Single substitutions in a nanobody modelled against a HigB family toxin

The starting design is a 122-residue nanobody (VHH) that lies against a mostly helical face of its target, a HigB family toxin from a bacterial type II toxin-antitoxin system.

Target sequence: MHVITRKRLNDFAEKHPDAKSSLARWYAIIPKQQFLNFARLRGVFPHADQVGKFTVFNIGGNKVRLIAAIHYNRNKIYIRHVLTHQEYEAGKWKK

Starting nanobody sequence: QVQLVESGGGSVQPGGSLRLSCVVSGYTFSILFKGWFRQVPGKGLEWVSGIDSEDGNTYYADSVKGRFTISQDNAKNTVYLQMNSLKPEDTAMYYCAAVVLEGRGRSFRDYWGKGTQVTVSS

Here is the predicted structure of the unmutated complex.
């Protein structure tokens, strides 16, 4: 999928060294593979969930929540937020 | 820089087994994730399996879970893919890849091998 943009991914990895390798897995896969739909995405990321219009990736167990808008038909994924578990549970990203 | 060289591809019957190897060289201490991808000619790239280089956790696509096993030998800088219960649909070019976080601005980068062919047919 075409990723827009990697800046949030890179910035989070820099601030959170313990999450680098978990985010590296996401980076290894998402830009290189097309997914027909959410069911096919879950075949690779089984802990991903849909929350409204967003897909929430659970990365590295409790280390990272990556919130994206995915346009399967256009093969595009927009990174909206990259959050710690605490930031995600606080719910500010919903606004 | 990181260099990856795959080997161990070949032709097998359905139900057979193969073991792929990927020798990794160069700047290996910066590697965060290593894995295998596959591609059927005329189709898109598909992720197969990977290892987190920091904690050793393994990951599999659902299509290969229970049949393939990824492992690594750090003394040899080698990643292995043990492929059991092979099916015709596993026929593909298999690529080894590694991901690092490097460069000014600390960006994710990926490095790829040239691939090794796996053919499963009667």
């Amino acid at each position: 999928m075409h990723v827009i943009t990697r800046k949030r991914l890179n910035d989070f990895a820099e601030k959170h060294p313990d999450a680098k390798s978990s985010l590296a897995r996401w980076y290894a896969i998402i830009p290189k593979q097309q997914f027909l739909n959410f069911a096919r995405l879950r075949g690779v990321f089984p802990h991903a969930d849909q929350v409204g219009k967003f897909t929430v990736f659970n990365i590295g167990g409790n280390k990272v929540r990556l919130i994206a808008a995915i346009h399967y038909n256009r093969n595009k994924i927009y990174i909206r937020h990259v959050l710690t578990h605490q930031e995600y549970e606080a719910g500010k990203w919903k606004k | 820089q990181v260099q990856l060289v795959e080997s161990g591809g070949g032709s097998v019957q359905p139900g057979g087994s193969l073991r792929l190897s990927c020798v990794v060289s160069g700047y290996t201490f910066s590697i965060l994730f290593k894995g295998w991808f596959r591609q059927v000619p005329g189709k898109g790239l598909e992720w197969v399996s990977g290892i987190d280089s920091e904690d050793g956790n393994t990951y599999y696509a659902d299509s290969v879970k229970g049949r393939f096993t990824i492992s690594q030998d750090n003394a040899k800088n080698t990643v292995y893919l043990q492929m059991n219960s092979l099916k015709p649909e596993d026929t593909a070019m298999y690529y080894c890849a590694a991901v690092v976080l490097e460069g000014r601005g600390r960006s994710f980068r990926d490095y790829w091998g040239k691939g090794t062919q796996v053919t499963v047919s009667s």

Numbering runs sequentially along each chain and follows no antibody scheme. From CDR3, F108, V99 and L101 cover a patch that includes target A13, K20, A24 and Y27, while D110 forms a salt bridge with target K32. L32 and F33 of CDR1 lie along the helix carrying target S21, A24 and A28. In CDR2, D52 and E54 hydrogen-bond to target S21, and Y59 rests on target R25. Framework residues F37, W47, D62 and W112 extend the interface over target I29, K32, G43 and V44.

All structures and binding effects described here come from computation, not measurement. Each mutant carries one nanobody substitution and is compared with the parent, the best design up to that point.

Predicted binding with L32G worsens. The leucine packs against target K20, S21 and A24, whereas glycine only grazes S21, and nanobody F37, E54 and D110 each lose a contact too. Removing the side chain probably leaves this stretch of helix uncovered.

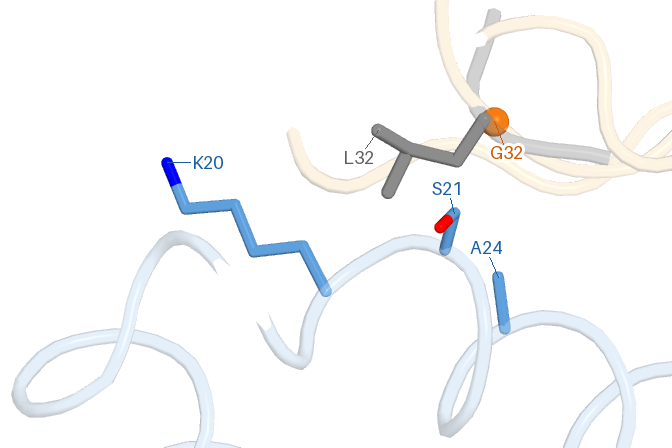
L32G beside target K20, S21 and A24, with the old side chain in gray, the new one in orange and target residues in blue. In every panel, a dashed line is a polar contact in that particular model; the description keeps to bonds found in a majority of the models.

The modelled interaction between the target and the Y59N variant is unaffected. Asparagine lies against target R25 as tyrosine does, so the ring appears dispensable. Nanobody W47 gains contact with R25, while D62 loses its packing on target G43.

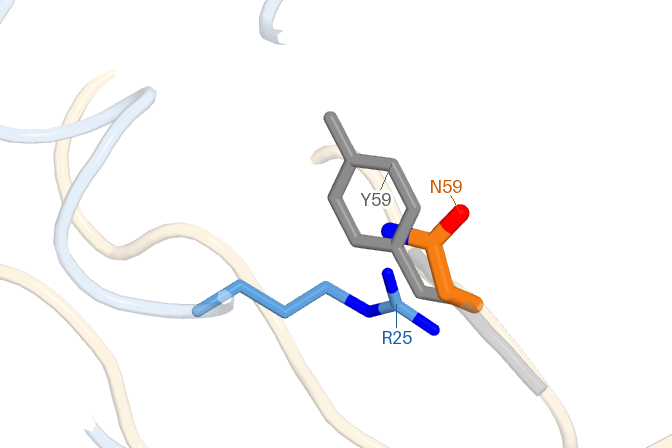
Y59N next to target R25.

In essence, E54Q leaves predicted binding where it is. Glutamine retains the packing and hydrogen bond with target S21 and adds a bond to that residue's backbone. Neither the extra bond nor the loss of charge seems to matter.

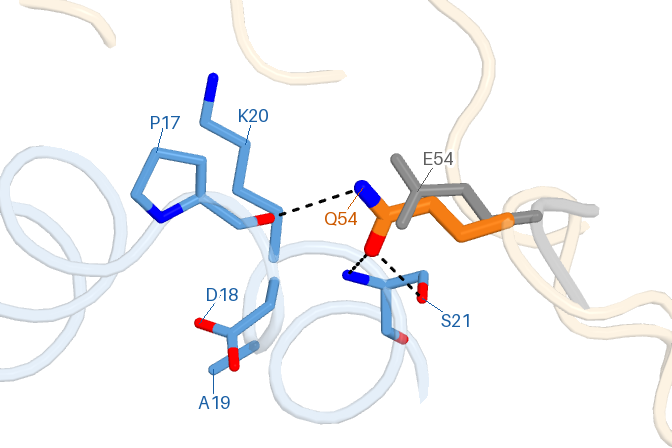
E54Q with target residues P17 to S21.

For D52N, the model returns unaltered binding to the target. The amide hydrogen-bonds to target S21 just as the carboxylate does, which suggests that this contact needs no negative charge.

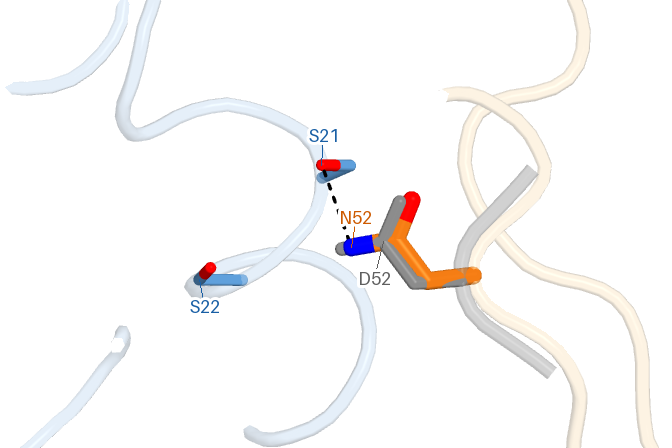
D52N near target S21 and S22.

As a variant of the parent, Y59V is predicted to be a much weaker binder. Valine still touches target R25, but three contacts disappear elsewhere: nanobody L32 and E54 with target S21, and F37 with target A28. The local contact does not explain so large a loss, although branching close to the backbone may disturb how the nanobody sits.

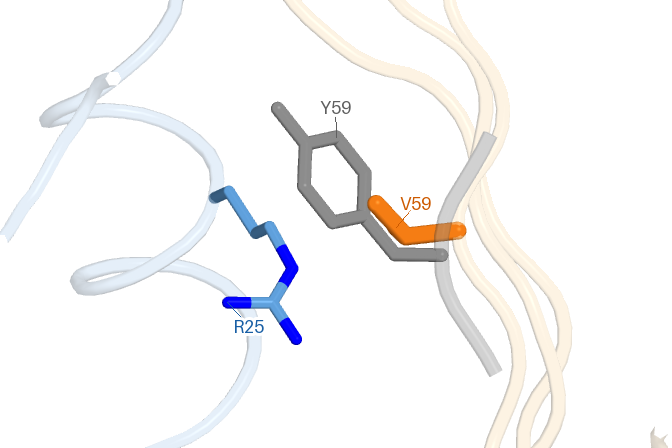
Y59V alongside target R25.

The expected effect of F108H on affinity is strongly detrimental. Phenylalanine packs among target L9, A13, L23, A24 and Y27, and its backbone hydrogen-bonds to Y27. Histidine keeps only the packing on Y27 and bonds instead to the backbone of target K20, while nanobody L32 and F37 lose contacts. A smaller, polar ring is probably a poor match for this largely nonpolar pocket.

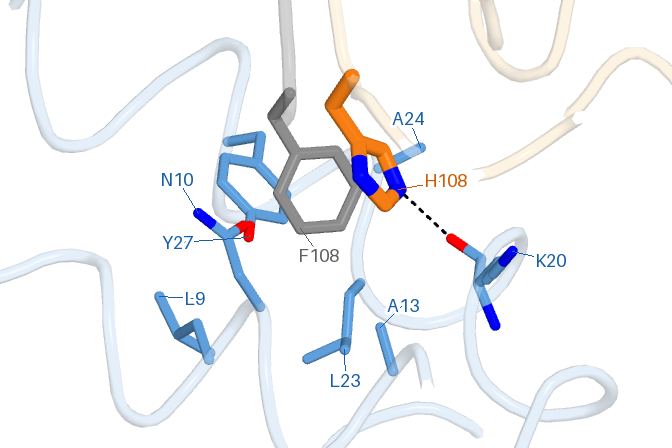
F108H among target L9, A13, K20, L23, A24 and Y27.

Computed binding with Y59W holds. The indole takes over the packing on target R25, which nanobody W47 now also touches, and E54 loses its contacts with target S21. A larger ring evidently fits but brings no net benefit.

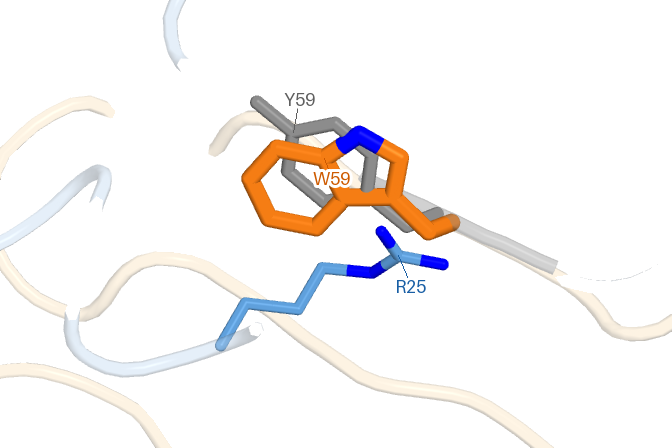
Y59W against target R25.

The predicted interaction between the target and the Y59H variant is essentially unchanged. Histidine also packs on target R25. Nanobody D52 and E54 both lose their hydrogen bonds to target S21 at no evident cost, suggesting that these bonds contribute little.

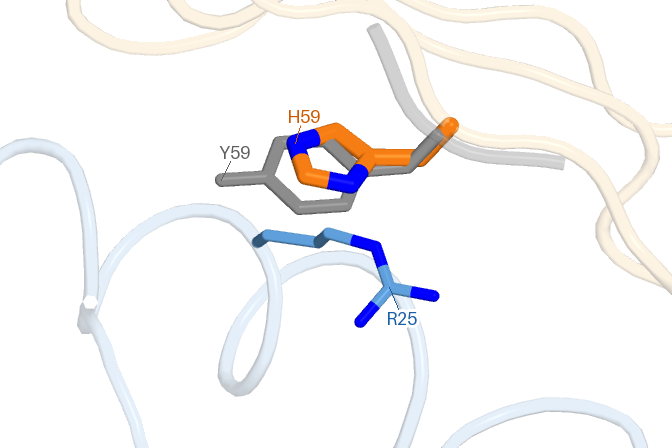
Y59H and target R25.

F108L pushes modelled binding downward. Leucine keeps the packing and backbone bond with target Y27 and adds a backbone bond to target N10, but no longer packs on L9, A13, L23 or A24. Nonpolar character alone seems insufficient, and the pocket probably needs the reach of the phenyl ring.

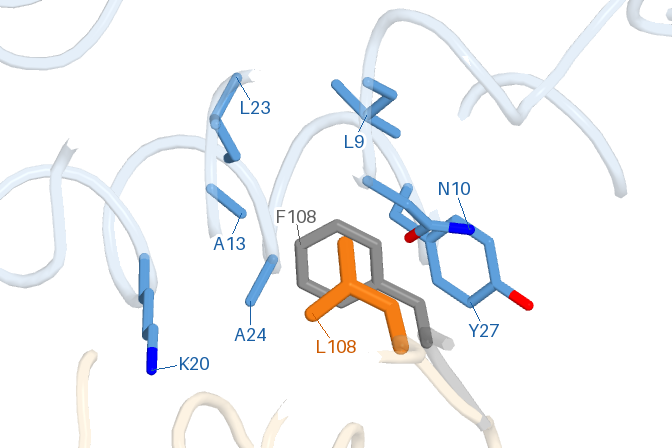
F108L with target L9, N10, A13, L23, A24 and Y27.

For L32A, the model indicates impaired binding. Alanine touches target S21 but falls short of K20 and A24, and nanobody F37 again loses target A28. Together with the glycine mutant, this suggests that position 32 needs enough bulk to span all three residues that leucine covers.

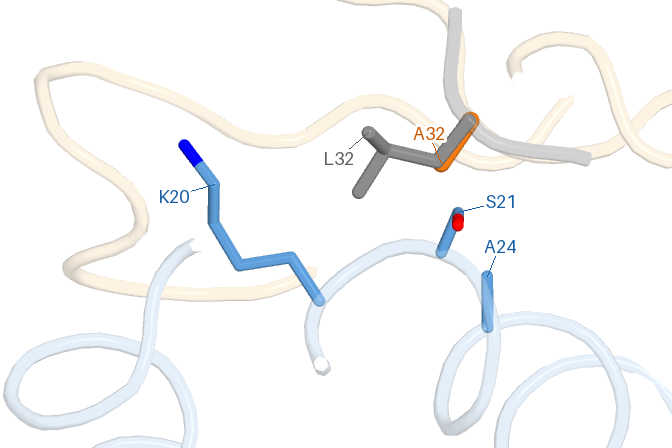
L32A facing target K20, S21 and A24.

Relative to the parent, D52L is predicted to be a stronger binder. Leucine replaces the hydrogen bond to target S21 with packing on the same residue. Nanobody W47 gains target R25, while L32 and E54 lose contacts with S21. Resting against this serine may serve better than bonding to it, though the contacts give only a partial explanation. D52L is carried forward into the parent.

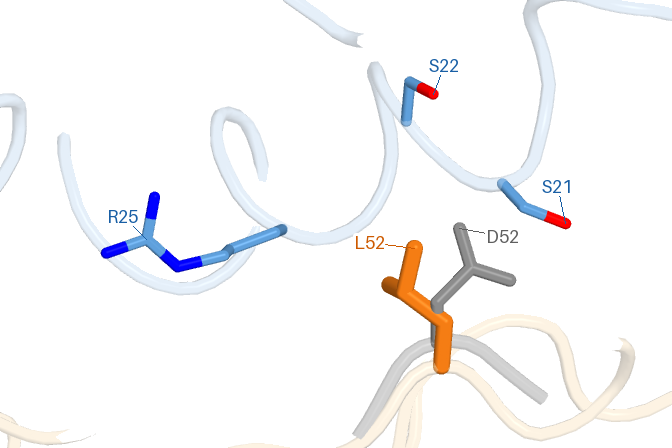
D52L near target S21, S22 and R25.

No effect on affinity is expected from L101Q. Glutamine preserves the packing on target K20 and adds a hydrogen bond to it. That bond may do no more than replace one that the lysine would make with water.

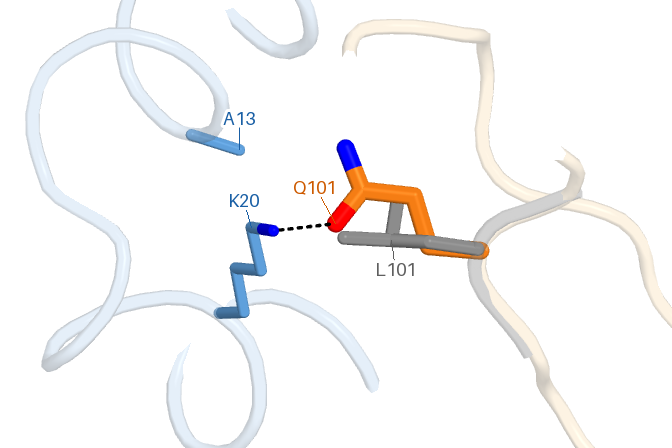
L101Q beside target A13 and K20.

Predicted binding with F108S worsens sharply. Serine hydrogen-bonds to target Y27 but gives up all the ring's packing, and nanobody F37 and D110 lose contact with target A28 and Y27, respectively. A new backbone bond from nanobody G105 to target K20 does not compensate, presumably because the nonpolar pocket is left unfilled.

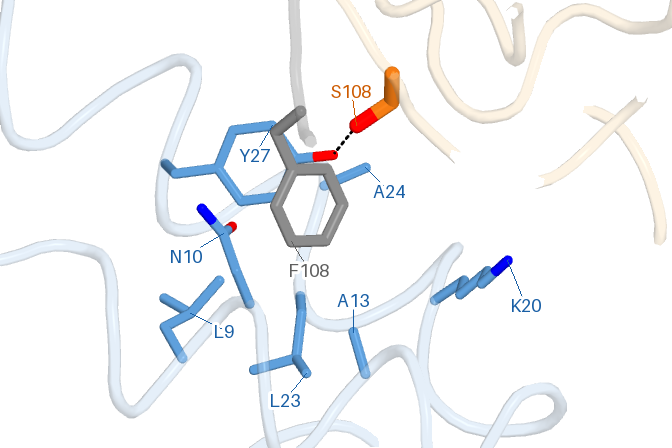
F108S among target L9, A13, L23, A24 and Y27.

The computed interaction between the target and the L101W variant benefits. Where leucine packs only on target K20, tryptophan also reaches N10, A13 and E14. Nanobody R106 now meets target E14, and F108 gains target K20. The broad indole probably helps by covering surface that neither leucine nor glutamine reaches. L101W joins D52L in the parent.

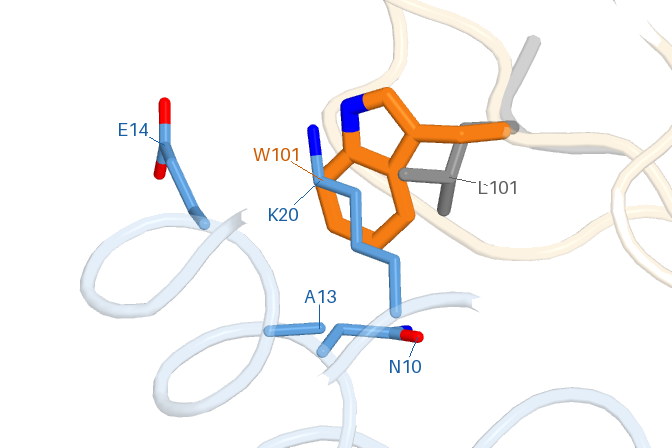
L101W with target N10, A13, E14 and K20.

E54L moves predicted binding neither up nor down. In this parent the glutamate makes only marginal contact with target S21, and leucine does the same. The position appears too peripheral for its chemistry to count.

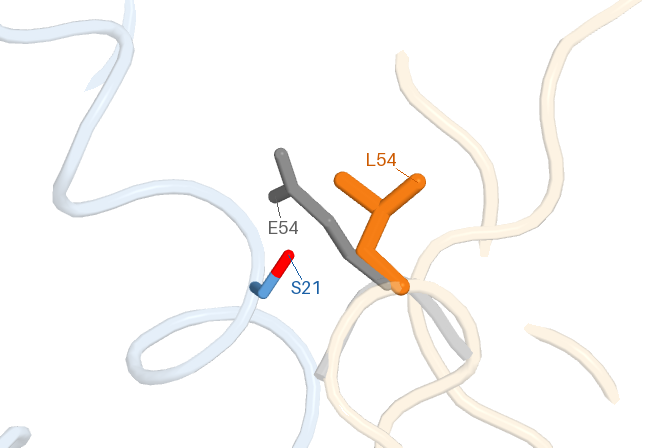
E54L next to target S21.

For L52E, the model shows no appreciable change in binding. Glutamate packs on target S21 as leucine does, despite its charge. The earlier gain at this position is therefore unlikely to reflect hydrophobicity alone, and may come from packing that aspartate and asparagine do not provide.

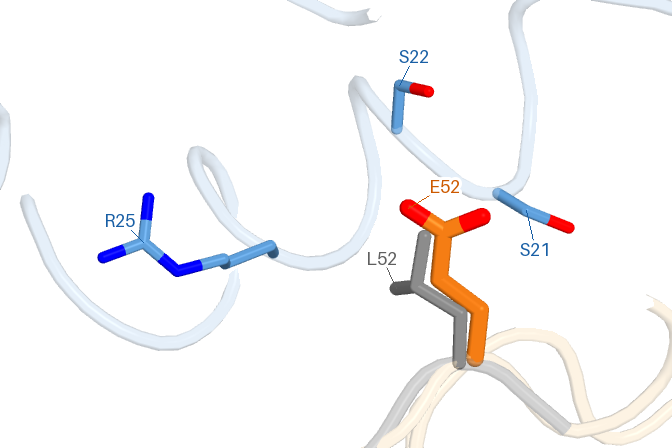
L52E near target S21, S22 and R25.

As a variant of the present parent, Y59N is expected to be an equally effective binder. Asparagine again maintains the contact with target R25, and nanobody D62 again loses target G43. Tolerance of this substitution thus appears to survive the changes at positions 52 and 101.

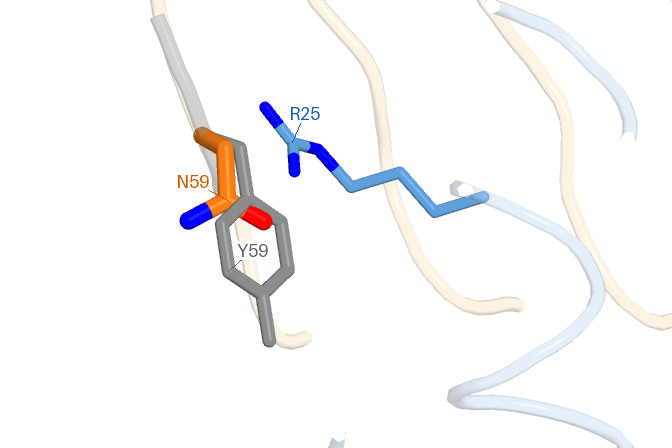
Y59N beside target R25.

The predicted effect of F33I on affinity is detrimental. Isoleucine keeps target A24 and R25 but misses A28. Nanobody F37 also loses A28, and L45 loses target K32. The longer, flat ring probably lies better over the small alanines of this helix and may help seat the neighbouring framework.

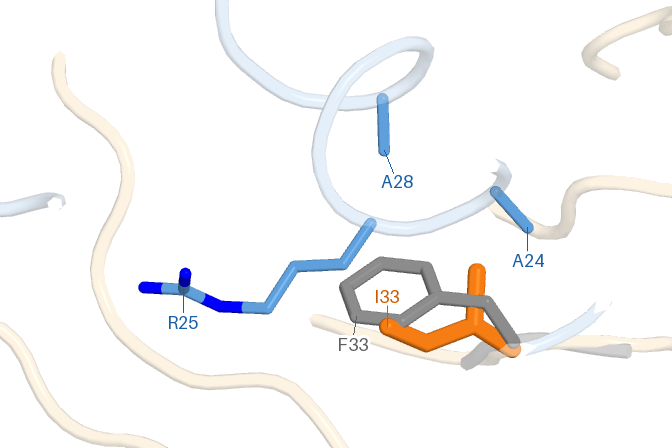
F33I along target A24, R25 and A28.

Modelled binding with S107M holds. Serine scarcely reaches target N10, whereas methionine packs against it. One added contact with a polar residue is apparently too little to shift the prediction, and the parent is retained.

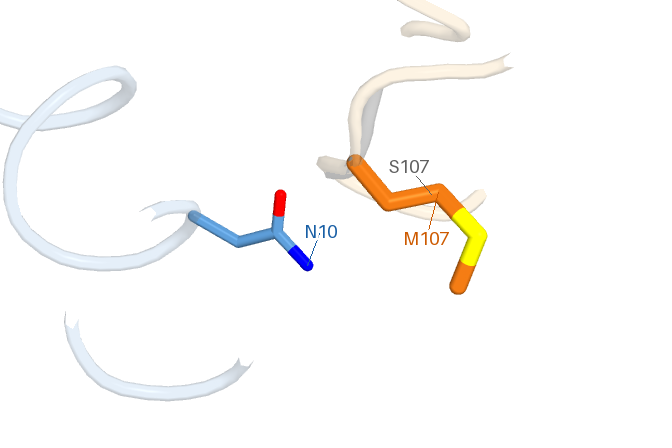
S107M next to target N10.

The best design overall carries D52L and L101W. It is predicted to bind far better than the starting nanobody, and its interface is modelled with confidence. Nanobody R106, which initially sits close to the like charge of target K20, now forms a salt bridge with target E14.

Final nanobody sequence: QVQLVESGGGSVQPGGSLRLSCVVSGYTFSILFKGWFRQVPGKGLEWVSGILSEDGNTYYADSVKGRFTISQDNAKNTVYLQMNSLKPEDTAMYYCAAVVWEGRGRSFRDYWGKGTQVTVSS

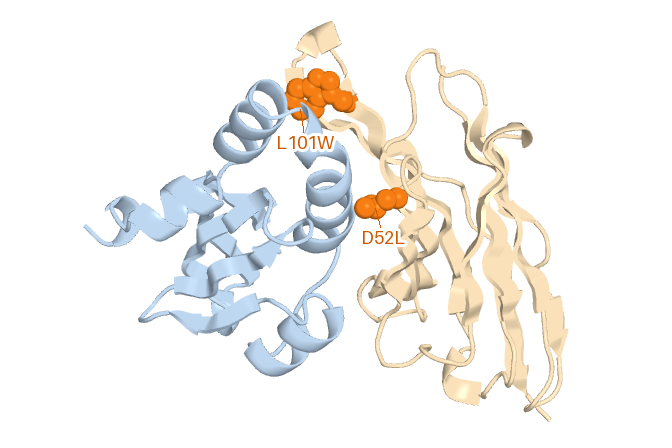
The whole final complex, with the target in pale blue, the nanobody in pale orange and the substituted side chains, L52 and W101, as orange spheres.

Against this target, the predictions favor bulky side chains that cover its helical face. Nanobody position 108 is best served by phenylalanine, which fills the pocket formed by target L9, A13, L23, A24 and Y27. Leucine at 32 and phenylalanine at 33 cover the helix from target K20 to A28, and a large aromatic at 101 extends the interface to target N10, A13 and E14. Position 52 does best with a side chain that packs on target S21, whether leucine or glutamate. Positions 54 and 107 tolerate the substitutions tried, and 59 accepts asparagine or several different rings against target R25. The framework contacts and the salt bridge from nanobody D110 to target K32 persist but are untested by substitution. The predictions argue against smaller side chains at 32, 33 and 108, polar ones at 108 and valine at 59, and they show no reward for extra hydrogen bonds to target K20 or S21.